Side-chain edits in a minibinder against an Hpt domain-containing protein

The site on the Hpt domain-containing protein of Jhaorihella thermophila posed a mixed chemical problem. A binder had to cover nonpolar side chains on neighbouring helices while accommodating the charged residues, mostly acidic, and the exposed backbone around them. All structures and binding changes described here were computed by a structure prediction model that assessed each variant's interface; none was measured.

Target sequence: MDMNLGSDFAEKLRAMSADFAATLSDRRDHAEALMGRIGDGRDMEDAVREIGMLAHKLRGTAPTFGFADLGACATELEFSVQQVLDPEAAVDESVERFVRAYRALIREIERIDASRGGGA

Starting minibinder, 94 residues: MELEEKKRRRRLIKKMLVLLFVPAVKKHGDEIDEDLVSIIRFNEEELAEMAEELRRAMKDNPEVRERVIERFRELRKELKELNEELEEEEEEEE

Modelled complex:
């Protein structure tokens, strides 16, 4: 095995992970704007669905870049969106799960930002 | 709207009514989760209580408050109409 190739890969992955982490503030702002639409009663079902799409993208990418906890939060949020939009799912359980999953995702993004030297 | 679609819409409306407490959830702490759980199990009387709690939570945001109250009334009206239609269809089937 060529040790130079392994070092090159690790360096490239670290740079990609930093680039990915740099996108998280904008993703948090996007999620908060969507939650704002829900909170003021505008296009509520569409906003929930858009939160699910945001979570889906994070679930697919965050673990690859070394953010496994963020990926787990995103997985839970995506599932909770499916439950909220599923008319067969219980009202109380599905809504509670969604709110907790959303807050967990936001907290994890904020934790990552803080660990990067106090982003904004 | 067919009977099954009305039942499906009713459940979604109930979820949307509860989600109107999202601004209160942005307040920190597990207390919000306990209040949310107790409110989720609601009927018409509980919906009126939720509306009052929502009004209190929104007092510092008058523009959002008016939109939220309007949306709450719209959803509650649709819920009431669906409940009446579903009760009538159950009576006809008996």
């Amino acid at each position: 095995m060529d040790m130079n190739l392994g070092s090159d890969f690790a360096e490239k992955l670290r740079a990609m992970s930093a680039d990915f982490a740099a996108t998280l503030s904008d993703r948090r702002d996007h999620a908060e704007a969507l939650m704002g639409r829900i909170g003021d009663g505008r296009d509520m079902e569409d906003a929930v669905r858009e939160i699910g799409m945001l979570a889906h993208k994070l679930r697919g990418t965050a673990p690859t870049f070394g953010f496994a906890d963020l990926g787990a939060c995103a997985t839970e949020l995506e599932f909770s969106v499916q439950q909220v939009l599923d008319p067969e799912a219980a009202v109380d359980e599905s809504v509670e799960r969604f709110v907790r999953a959303y807050r967990a995702l936001i907290r994890e993004i904020e934790r990552i930002d803080a660990s990067r030297g106090g982003g904004a | 709207m067919e009977l099954e679609e009305k039942k499906r819409r009713r459940r979604l409306i109930k979820k949307m009514l509860v989600l109107l407490f999202v601004p209160a959830v942005k307040k920190h702490g597990d207390e919000i989760d306990e209040d949310l759980v107790s409110i989720i199990r609601f009927n018409e009387e509980e919906l009126a209580e939720m509306a009052e709690e929502l009004r209190r939570a929104m007092k510092d945001n008058p523009e959002v408050r008016e939109r939220v109250i309007e949306r709450f009334r719209e959803l509650r009206k649709e819920l009431k109409e669906l409940n009446e239609e579903l009760e009538e269809e159950e009576e006809e089937e008996e």

In the starting model, the binder's first helix ran from the target's Pro87 loop across Val95 and Phe98 to Gly39. Its third helix lay near target Val99, and its fifth near target Asp40. Each step edited the parent sequence, meaning the best binder up to that point.

Step 1. What leucine 19 to methionine did to predicted binding was to reduce it sharply. In the first helix, Leu19 had rested against target Phe98, whereas the variant could not be placed reliably on the target. Methionine is also nonpolar, so leucine's branched shape probably mattered. The edit was discarded.

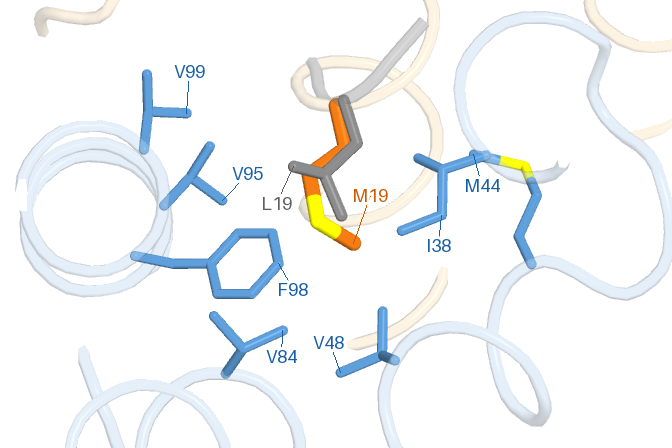
Leucine 19 to methionine, with the old side chain in gray, the new one in orange and target residues, including Val95 and Phe98, in blue. Each close-up shows one of several predicted models, with close polar atoms joined by dashes; a bond that most other predictions lack is treated as absent in the text.

Step 2. Carrying proline 23 to phenylalanine, the binder was predicted to bind better than the parent sequence. Pro23, late in the first helix, had touched target Gly39, while the aromatic ring reached target Met35, Ile38, Val99 and Tyr102. Covering this nonpolar patch plausibly outweighed losses elsewhere, including a hydrogen bond from binder Lys15 to target Ser94. The variant became the parent sequence.

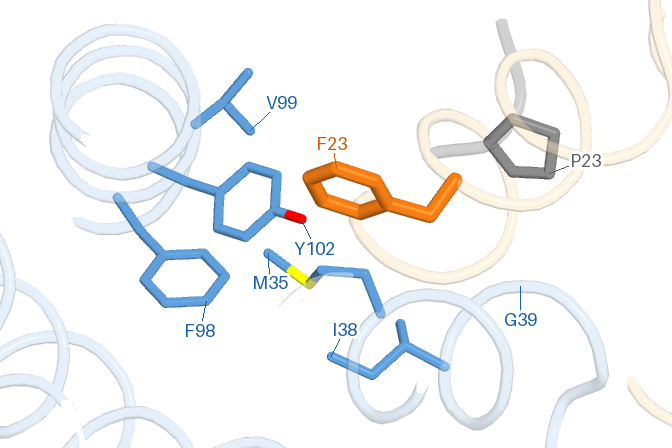
Proline 23 to phenylalanine, beside target Met35, Ile38, Val99 and Tyr102.

Step 3. Serine 38 to valine, together with valine 68 to leucine, appeared to impair modelled binding, and neither was kept. Position 38, in the third helix, lost a marginal contact with target Glu96, while position 68, in the fifth, stayed against target Asp40. Extra nonpolar bulk may have suited these acidic surroundings poorly, but the edits could not be separated.

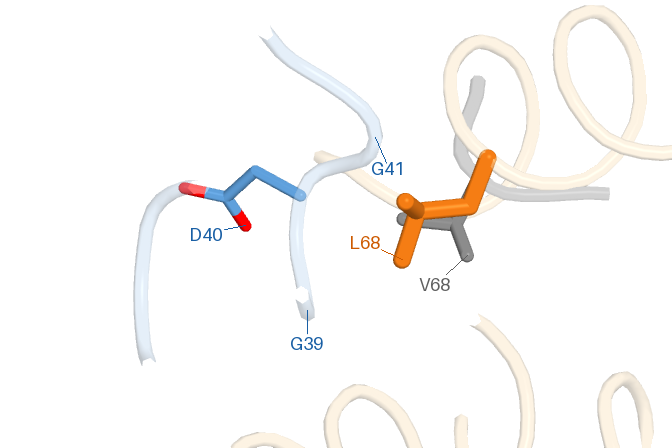
Valine 68 to leucine, beside target Gly39, Asp40 and Gly41.

Step 4. With lysine 27 to arginine and glutamate 34 to glutamine, interaction with the target was predicted to be disfavoured. In the second helix, Arg27 kept lysine's salt bridge to target Asp40 but no longer packed against it, and remained near the like-charged target Arg42. In the third helix, Gln34 removed a negative charge near target Arg103. Either change could have been responsible, and both were dropped.

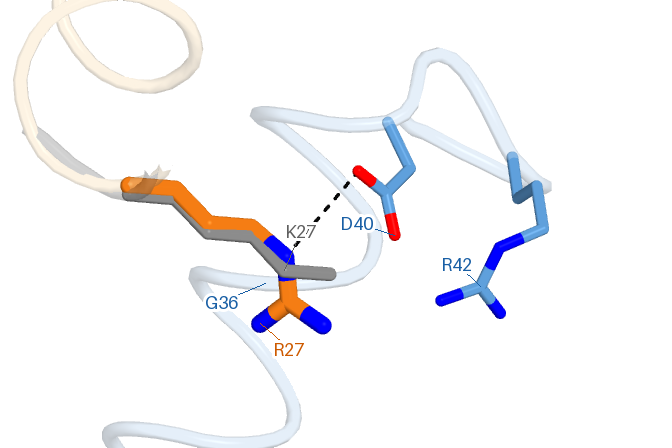
Lysine 27 to arginine, with target Gly36, Asp40 and Arg42.

Step 5. The effect of lysine 26 to histidine on computed binding was essentially nil. This second-helix position exchanged a salt bridge to target Glu32 for packing against target Met35, and binder Phe23 gained contact with target Phe98. The gains may have offset the lost ion pair. The parent sequence was retained.

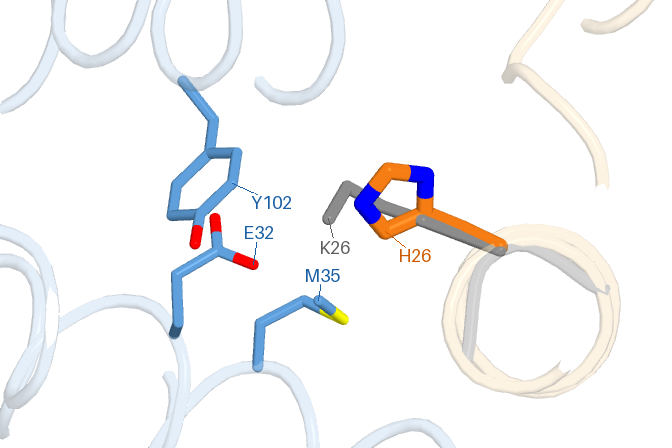
Lysine 26 to histidine, near target Glu32, Met35 and Tyr102.

Step 6. Bearing leucine 19 to valine and glutamate 34 to aspartate, the binder was expected to bind far worse than the parent sequence. Leu19 had lain against target Val95 and Phe98, while Glu34 had only grazed target Arg103. Shortening both left no dependable model of the complex, and the pair was rejected. Step 1 made position 19 the likelier cause.

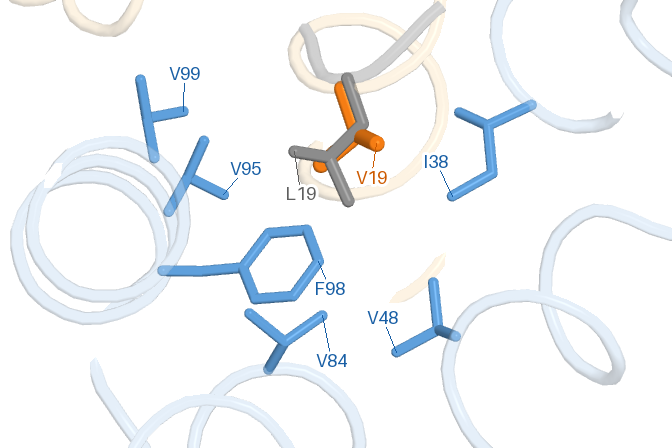
Leucine 19 to valine, among target Ile38, Val48, Val95 and Phe98.

Step 7. Valine 18 to alanine appeared to have no effect on predicted binding and was not adopted. The smaller side chain still met target Val95 from the first helix, which suggested that a methyl group sufficed for this contact.

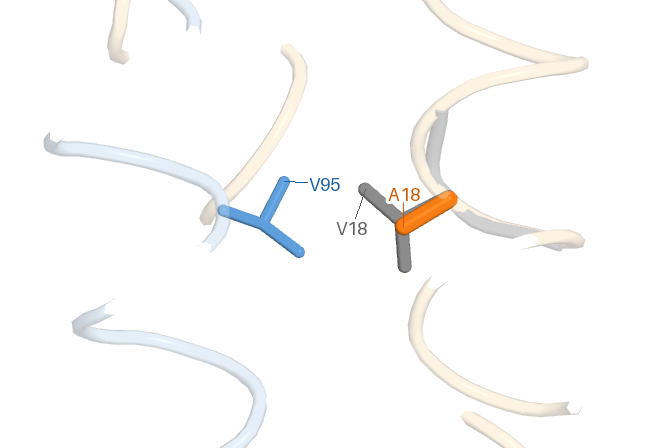
Valine 18 to alanine, next to target Val95.

Step 8. Under arginine 11 to tyrosine and valine 22 to glutamate, both in the first helix, the modelled interaction was disfavoured. Tyr11 lay against target Pro87 and Val91 but lacked arginine's hydrogen bond to the Pro87 backbone. Glu22 stayed on target Val99 and added a salt bridge to target Arg103. The lost hydrogen bond, or the cost of placing a charge against a nonpolar residue, may have outweighed that gain. Neither edit was kept.

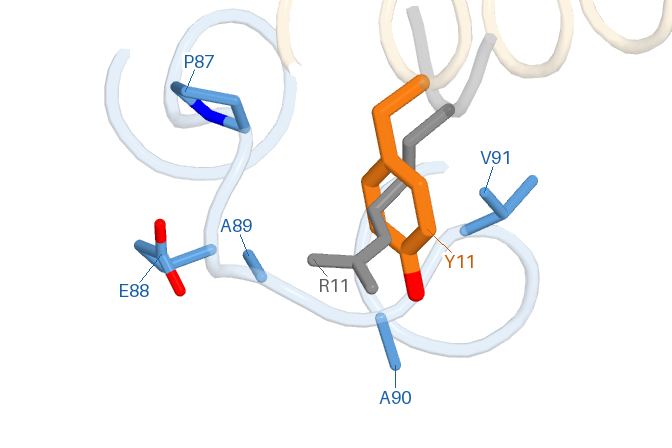
Arginine 11 to tyrosine, along the target segment from Pro87 to Val91.

Step 9. What lysine 15 to histidine and alanine 24 to methionine did together was to weaken predicted binding greatly. From the first helix, Lys15 had donated hydrogen bonds to the target backbone at Gln83, Val84, Asp86 and Ala89, and Ala24 had sat against target Gly39. The variant had no credible bound arrangement and was discarded. Histidine probably lacked the reach and charge to replace lysine, although crowding by methionine was also possible.

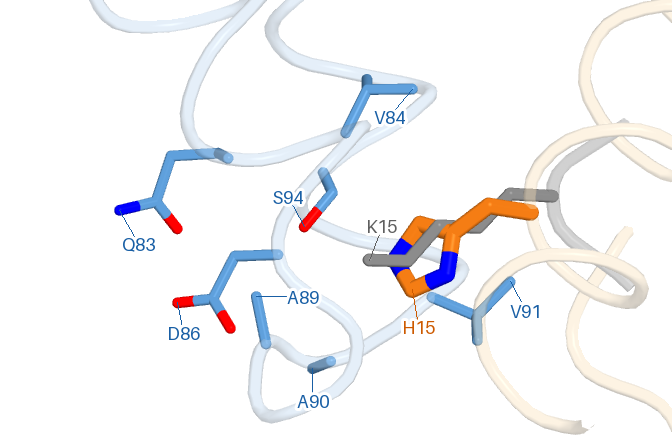
Lysine 15 to histidine, with target Gln83, Val84, Asp86 and Ala89.

Step 10. Carrying histidine 28 to valine, the binder bound worse than the parent sequence in the prediction. His28, in the second helix, had formed a hydrogen bond with target Asp40, whereas valine made no consistent contact. Removing a polar partner from that carboxylate was the likely cost, and histidine stayed.

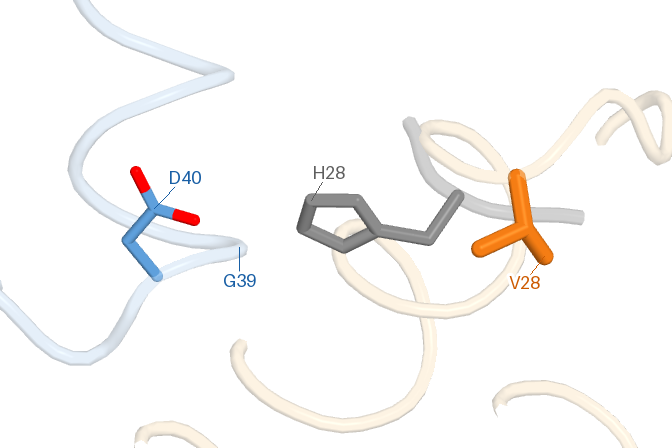
Histidine 28 to valine, near target Gly39 and Asp40.

Step 11. Leucine 19 to tyrosine appeared to impair computed binding severely and was rejected. Leucine's packing against target Val95 and Phe98 gave way to a complex too uncertain to interpret. A larger ring with a polar hydroxyl presumably fitted this nonpolar pocket badly.

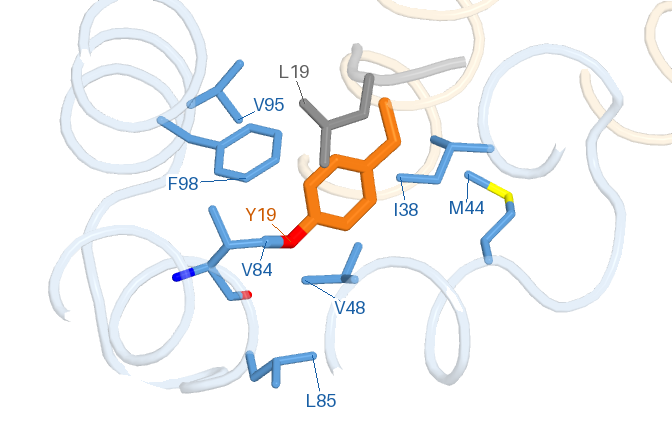
Leucine 19 to tyrosine, among target Met44, Val48, Val84, Val95 and Phe98.

Step 12. With leucine 19 to alanine and isoleucine 32 to valine, the predicted interaction was strongly disfavoured. No reliable placement remained, and the parent sequence stood. Ile32, in a binder loop, had only brushed target Arg103, so withdrawing leucine's bulk from target Val95 and Phe98 was the more probable cause, though it was not isolated.

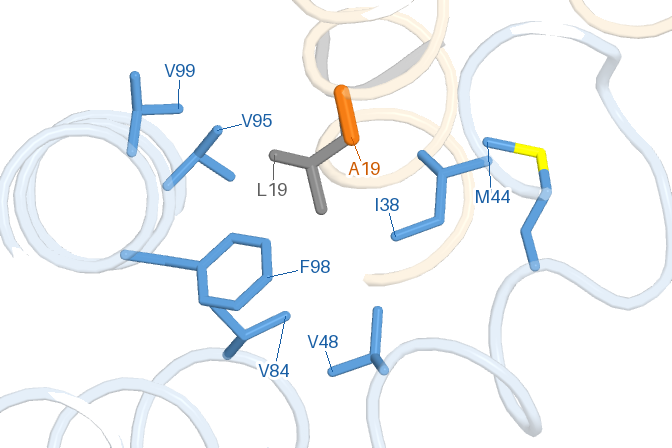
Leucine 19 to alanine, facing target Val84, Val95, Phe98 and Val99.

Step 13. The joint effect of arginine 11 to tryptophan and leucine 19 to tryptophan was a large fall in modelled binding. Arg11 had bonded to the backbone of target Pro87, and Leu19 had met target Val95 and Phe98, but the variant's contacts could not be established. Its rejection was consistent with a strict shape requirement at position 19, although Trp11 may have contributed.

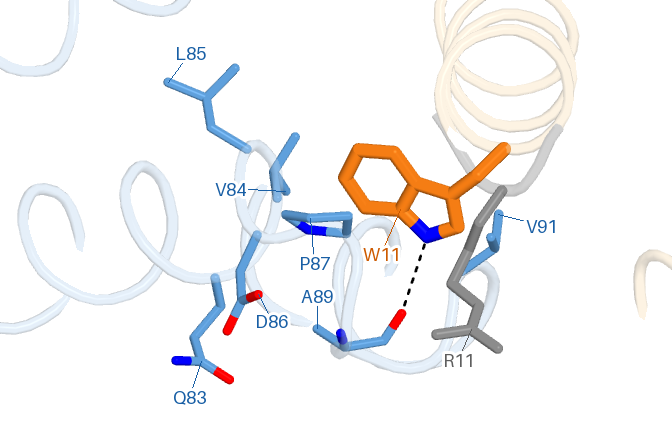
Arginine 11 to tryptophan, beside target Asp86, Pro87, Ala89 and Val91.

Step 14. Bearing leucine 12 to asparagine, the binder was predicted to bind much like the parent sequence, which was retained. Leu12, in the first helix, had made glancing contact with target Glu45 and Val84, and Asn12 only skimmed Glu45. Leucine apparently had contributed little that a polar replacement could lose.

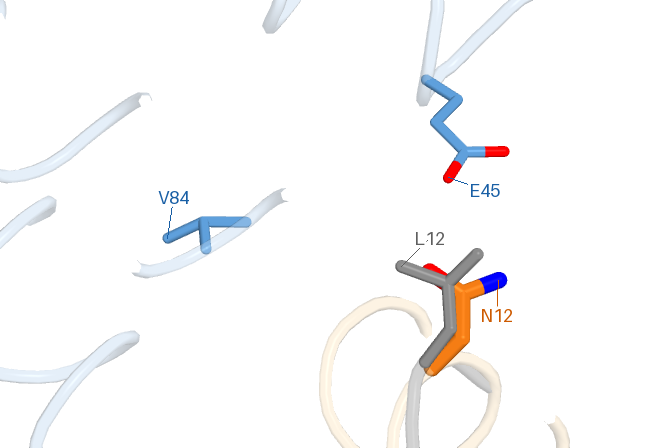
Leucine 12 to asparagine, near target Glu45 and Val84.

Step 15. Valine 68 to histidine appeared to impair predicted binding greatly and was dropped. Valine had simply rested on target Asp40, while histidine added hydrogen bonds to that residue and to the target Gly39 backbone. These local gains did not explain the outcome. Binder Leu20 lost contact with target Met44, hinting that the larger residue had disturbed packing elsewhere.

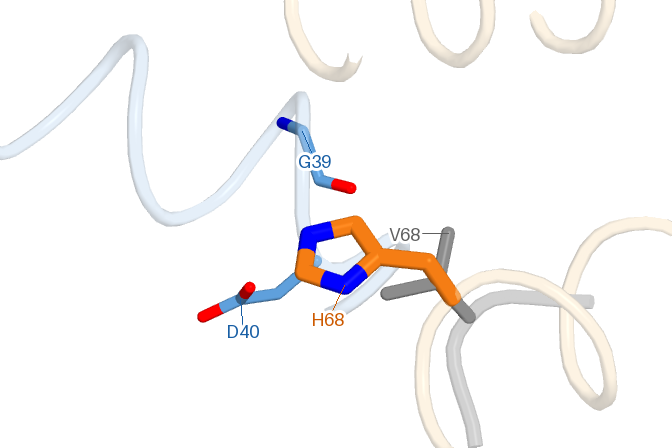
Valine 68 to histidine, beside target Gly39 and Asp40.

Step 16. Under leucine 12 to methionine and valine 64 to arginine, interaction with the target was predicted to be strongly favoured. Met12 packed against target Leu85 and Pro87, where leucine had been only loosely engaged. In the fifth helix, Arg64 formed a salt bridge to target Asp40, whereas valine had made no lasting contact. Binder Met16 also gained contact with target Glu45. Longer reach plausibly helped at both positions, but neither edit was tested alone. The variant became the parent sequence.

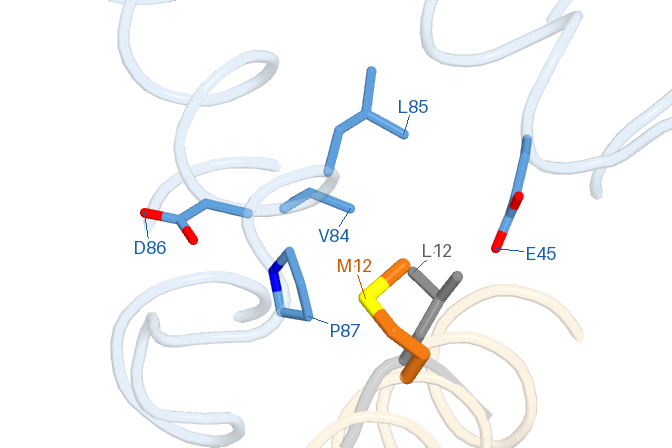
Leucine 12 to methionine, with target Glu45, Val84, Leu85 and Pro87.

Step 17. What aspartate 35 to glutamate and serine 38 to arginine did to computed binding was negligible. In the third helix, position 35 lost its salt bridge to target Arg100 but also its close approach to the like-charged target Glu96. Arg38 paired with Glu96, which serine had hardly reached. The changes may have cancelled out, and they were not carried forward.

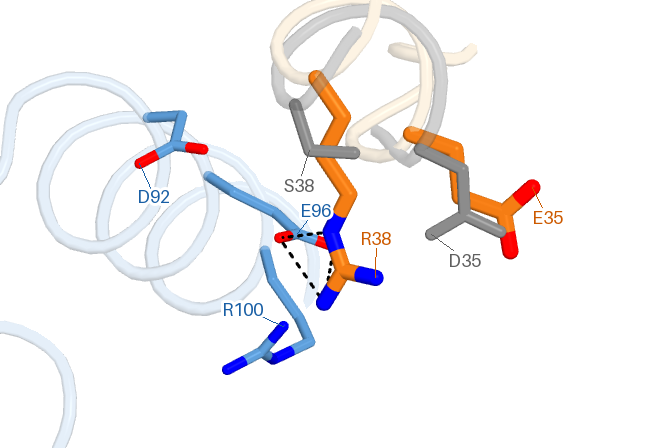
Serine 38 to arginine and aspartate 35 to glutamate, opposite target Asp92, Glu96 and Arg100.

Step 18. Carrying lysine 14 to arginine and serine 38 to glycine, the binder was expected to bind about as well as the parent sequence. Arg14, in the first helix, lay against target Val91 as lysine had, and position 38 remained at the fringe of target Asp92 and Glu96. The contacts were essentially unchanged, and neither edit was adopted.

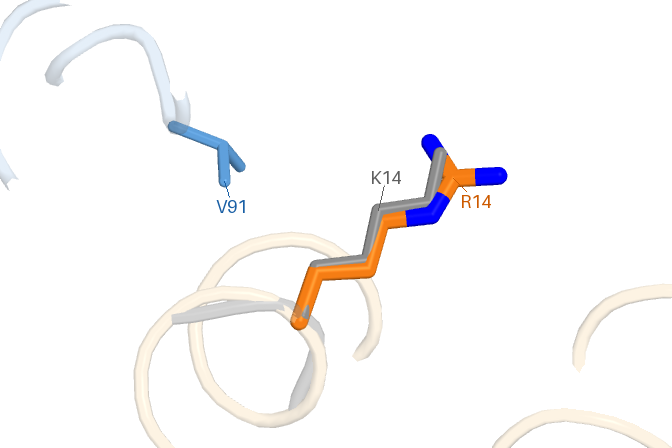
Lysine 14 to arginine, next to target Val91.

Step 19. Glutamate 34 to methionine, with arginine 64 to tyrosine, appeared to leave modelled binding unchanged. Met34 gave up a salt bridge to target Arg103 and packed against target Val95, Glu96 and Val99. Tyr64 replaced the salt bridge to target Asp40 with hydrogen bonds to that residue and the target Gly39 backbone, while binder Lys27 gained an ion pair with Asp40. The new contacts seemed to compensate for the old, and the parent sequence stood.

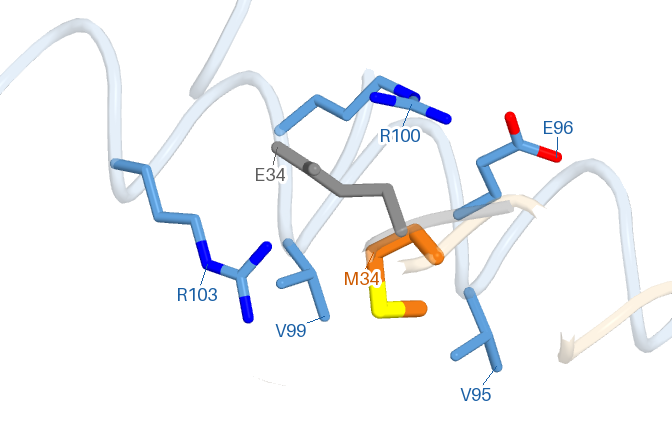
Glutamate 34 to methionine, near target Val95, Glu96, Val99, Arg100 and Arg103.

The best design overall came from step 16 and combined leucine 12 to methionine, proline 23 to phenylalanine and valine 64 to arginine. It was predicted to bind far better than the starting design, and its interface was modelled with confidence.

Final sequence: MELEEKKRRRRMIKKMLVLLFVFAVKKHGDEIDEDLVSIIRFNEEELAEMAEELRRAMKDNPERRERVIERFRELRKELKELNEELEEEEEEEE

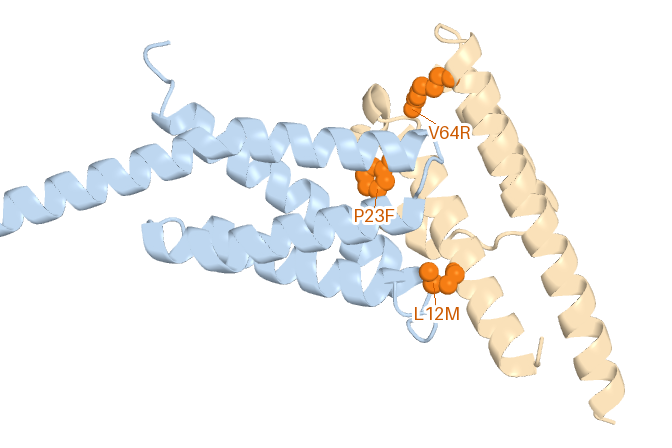
The whole final complex, with the target in pale blue, the binder in pale orange and the side chains that differ from the start as orange spheres.

The predictions favoured an interface carried by the binder's first helix. They called for leucine at position 19, against target Val95 and Phe98, and an aromatic ring at position 23, over target Met35, Val99 and Tyr102. Paired edits gave less direct support for lysine at position 15 and arginine at position 11, which bonded to the target backbone in and around the Pro87 loop, and for a long nonpolar side chain at position 12. Around target Asp40, the predictions favoured hydrogen-bond donors or positive charge, such as histidine at binder position 28 and arginine or tyrosine at 64, alongside a compact valine at 68.

Binder positions 14, 18, 26 and 35 accepted the replacements tried without predicted benefit. The changes to avoid were replacing Leu19, which lowered predicted binding sharply in every variant tried, enlarging position 68, and probably removing the side chains that bonded to the target's loop backbone. Added hydrogen bonds or salt bridges did not ensure a gain: the variants that the predictions favoured extended nonpolar packing while leaving Lys15 and Leu19 in place.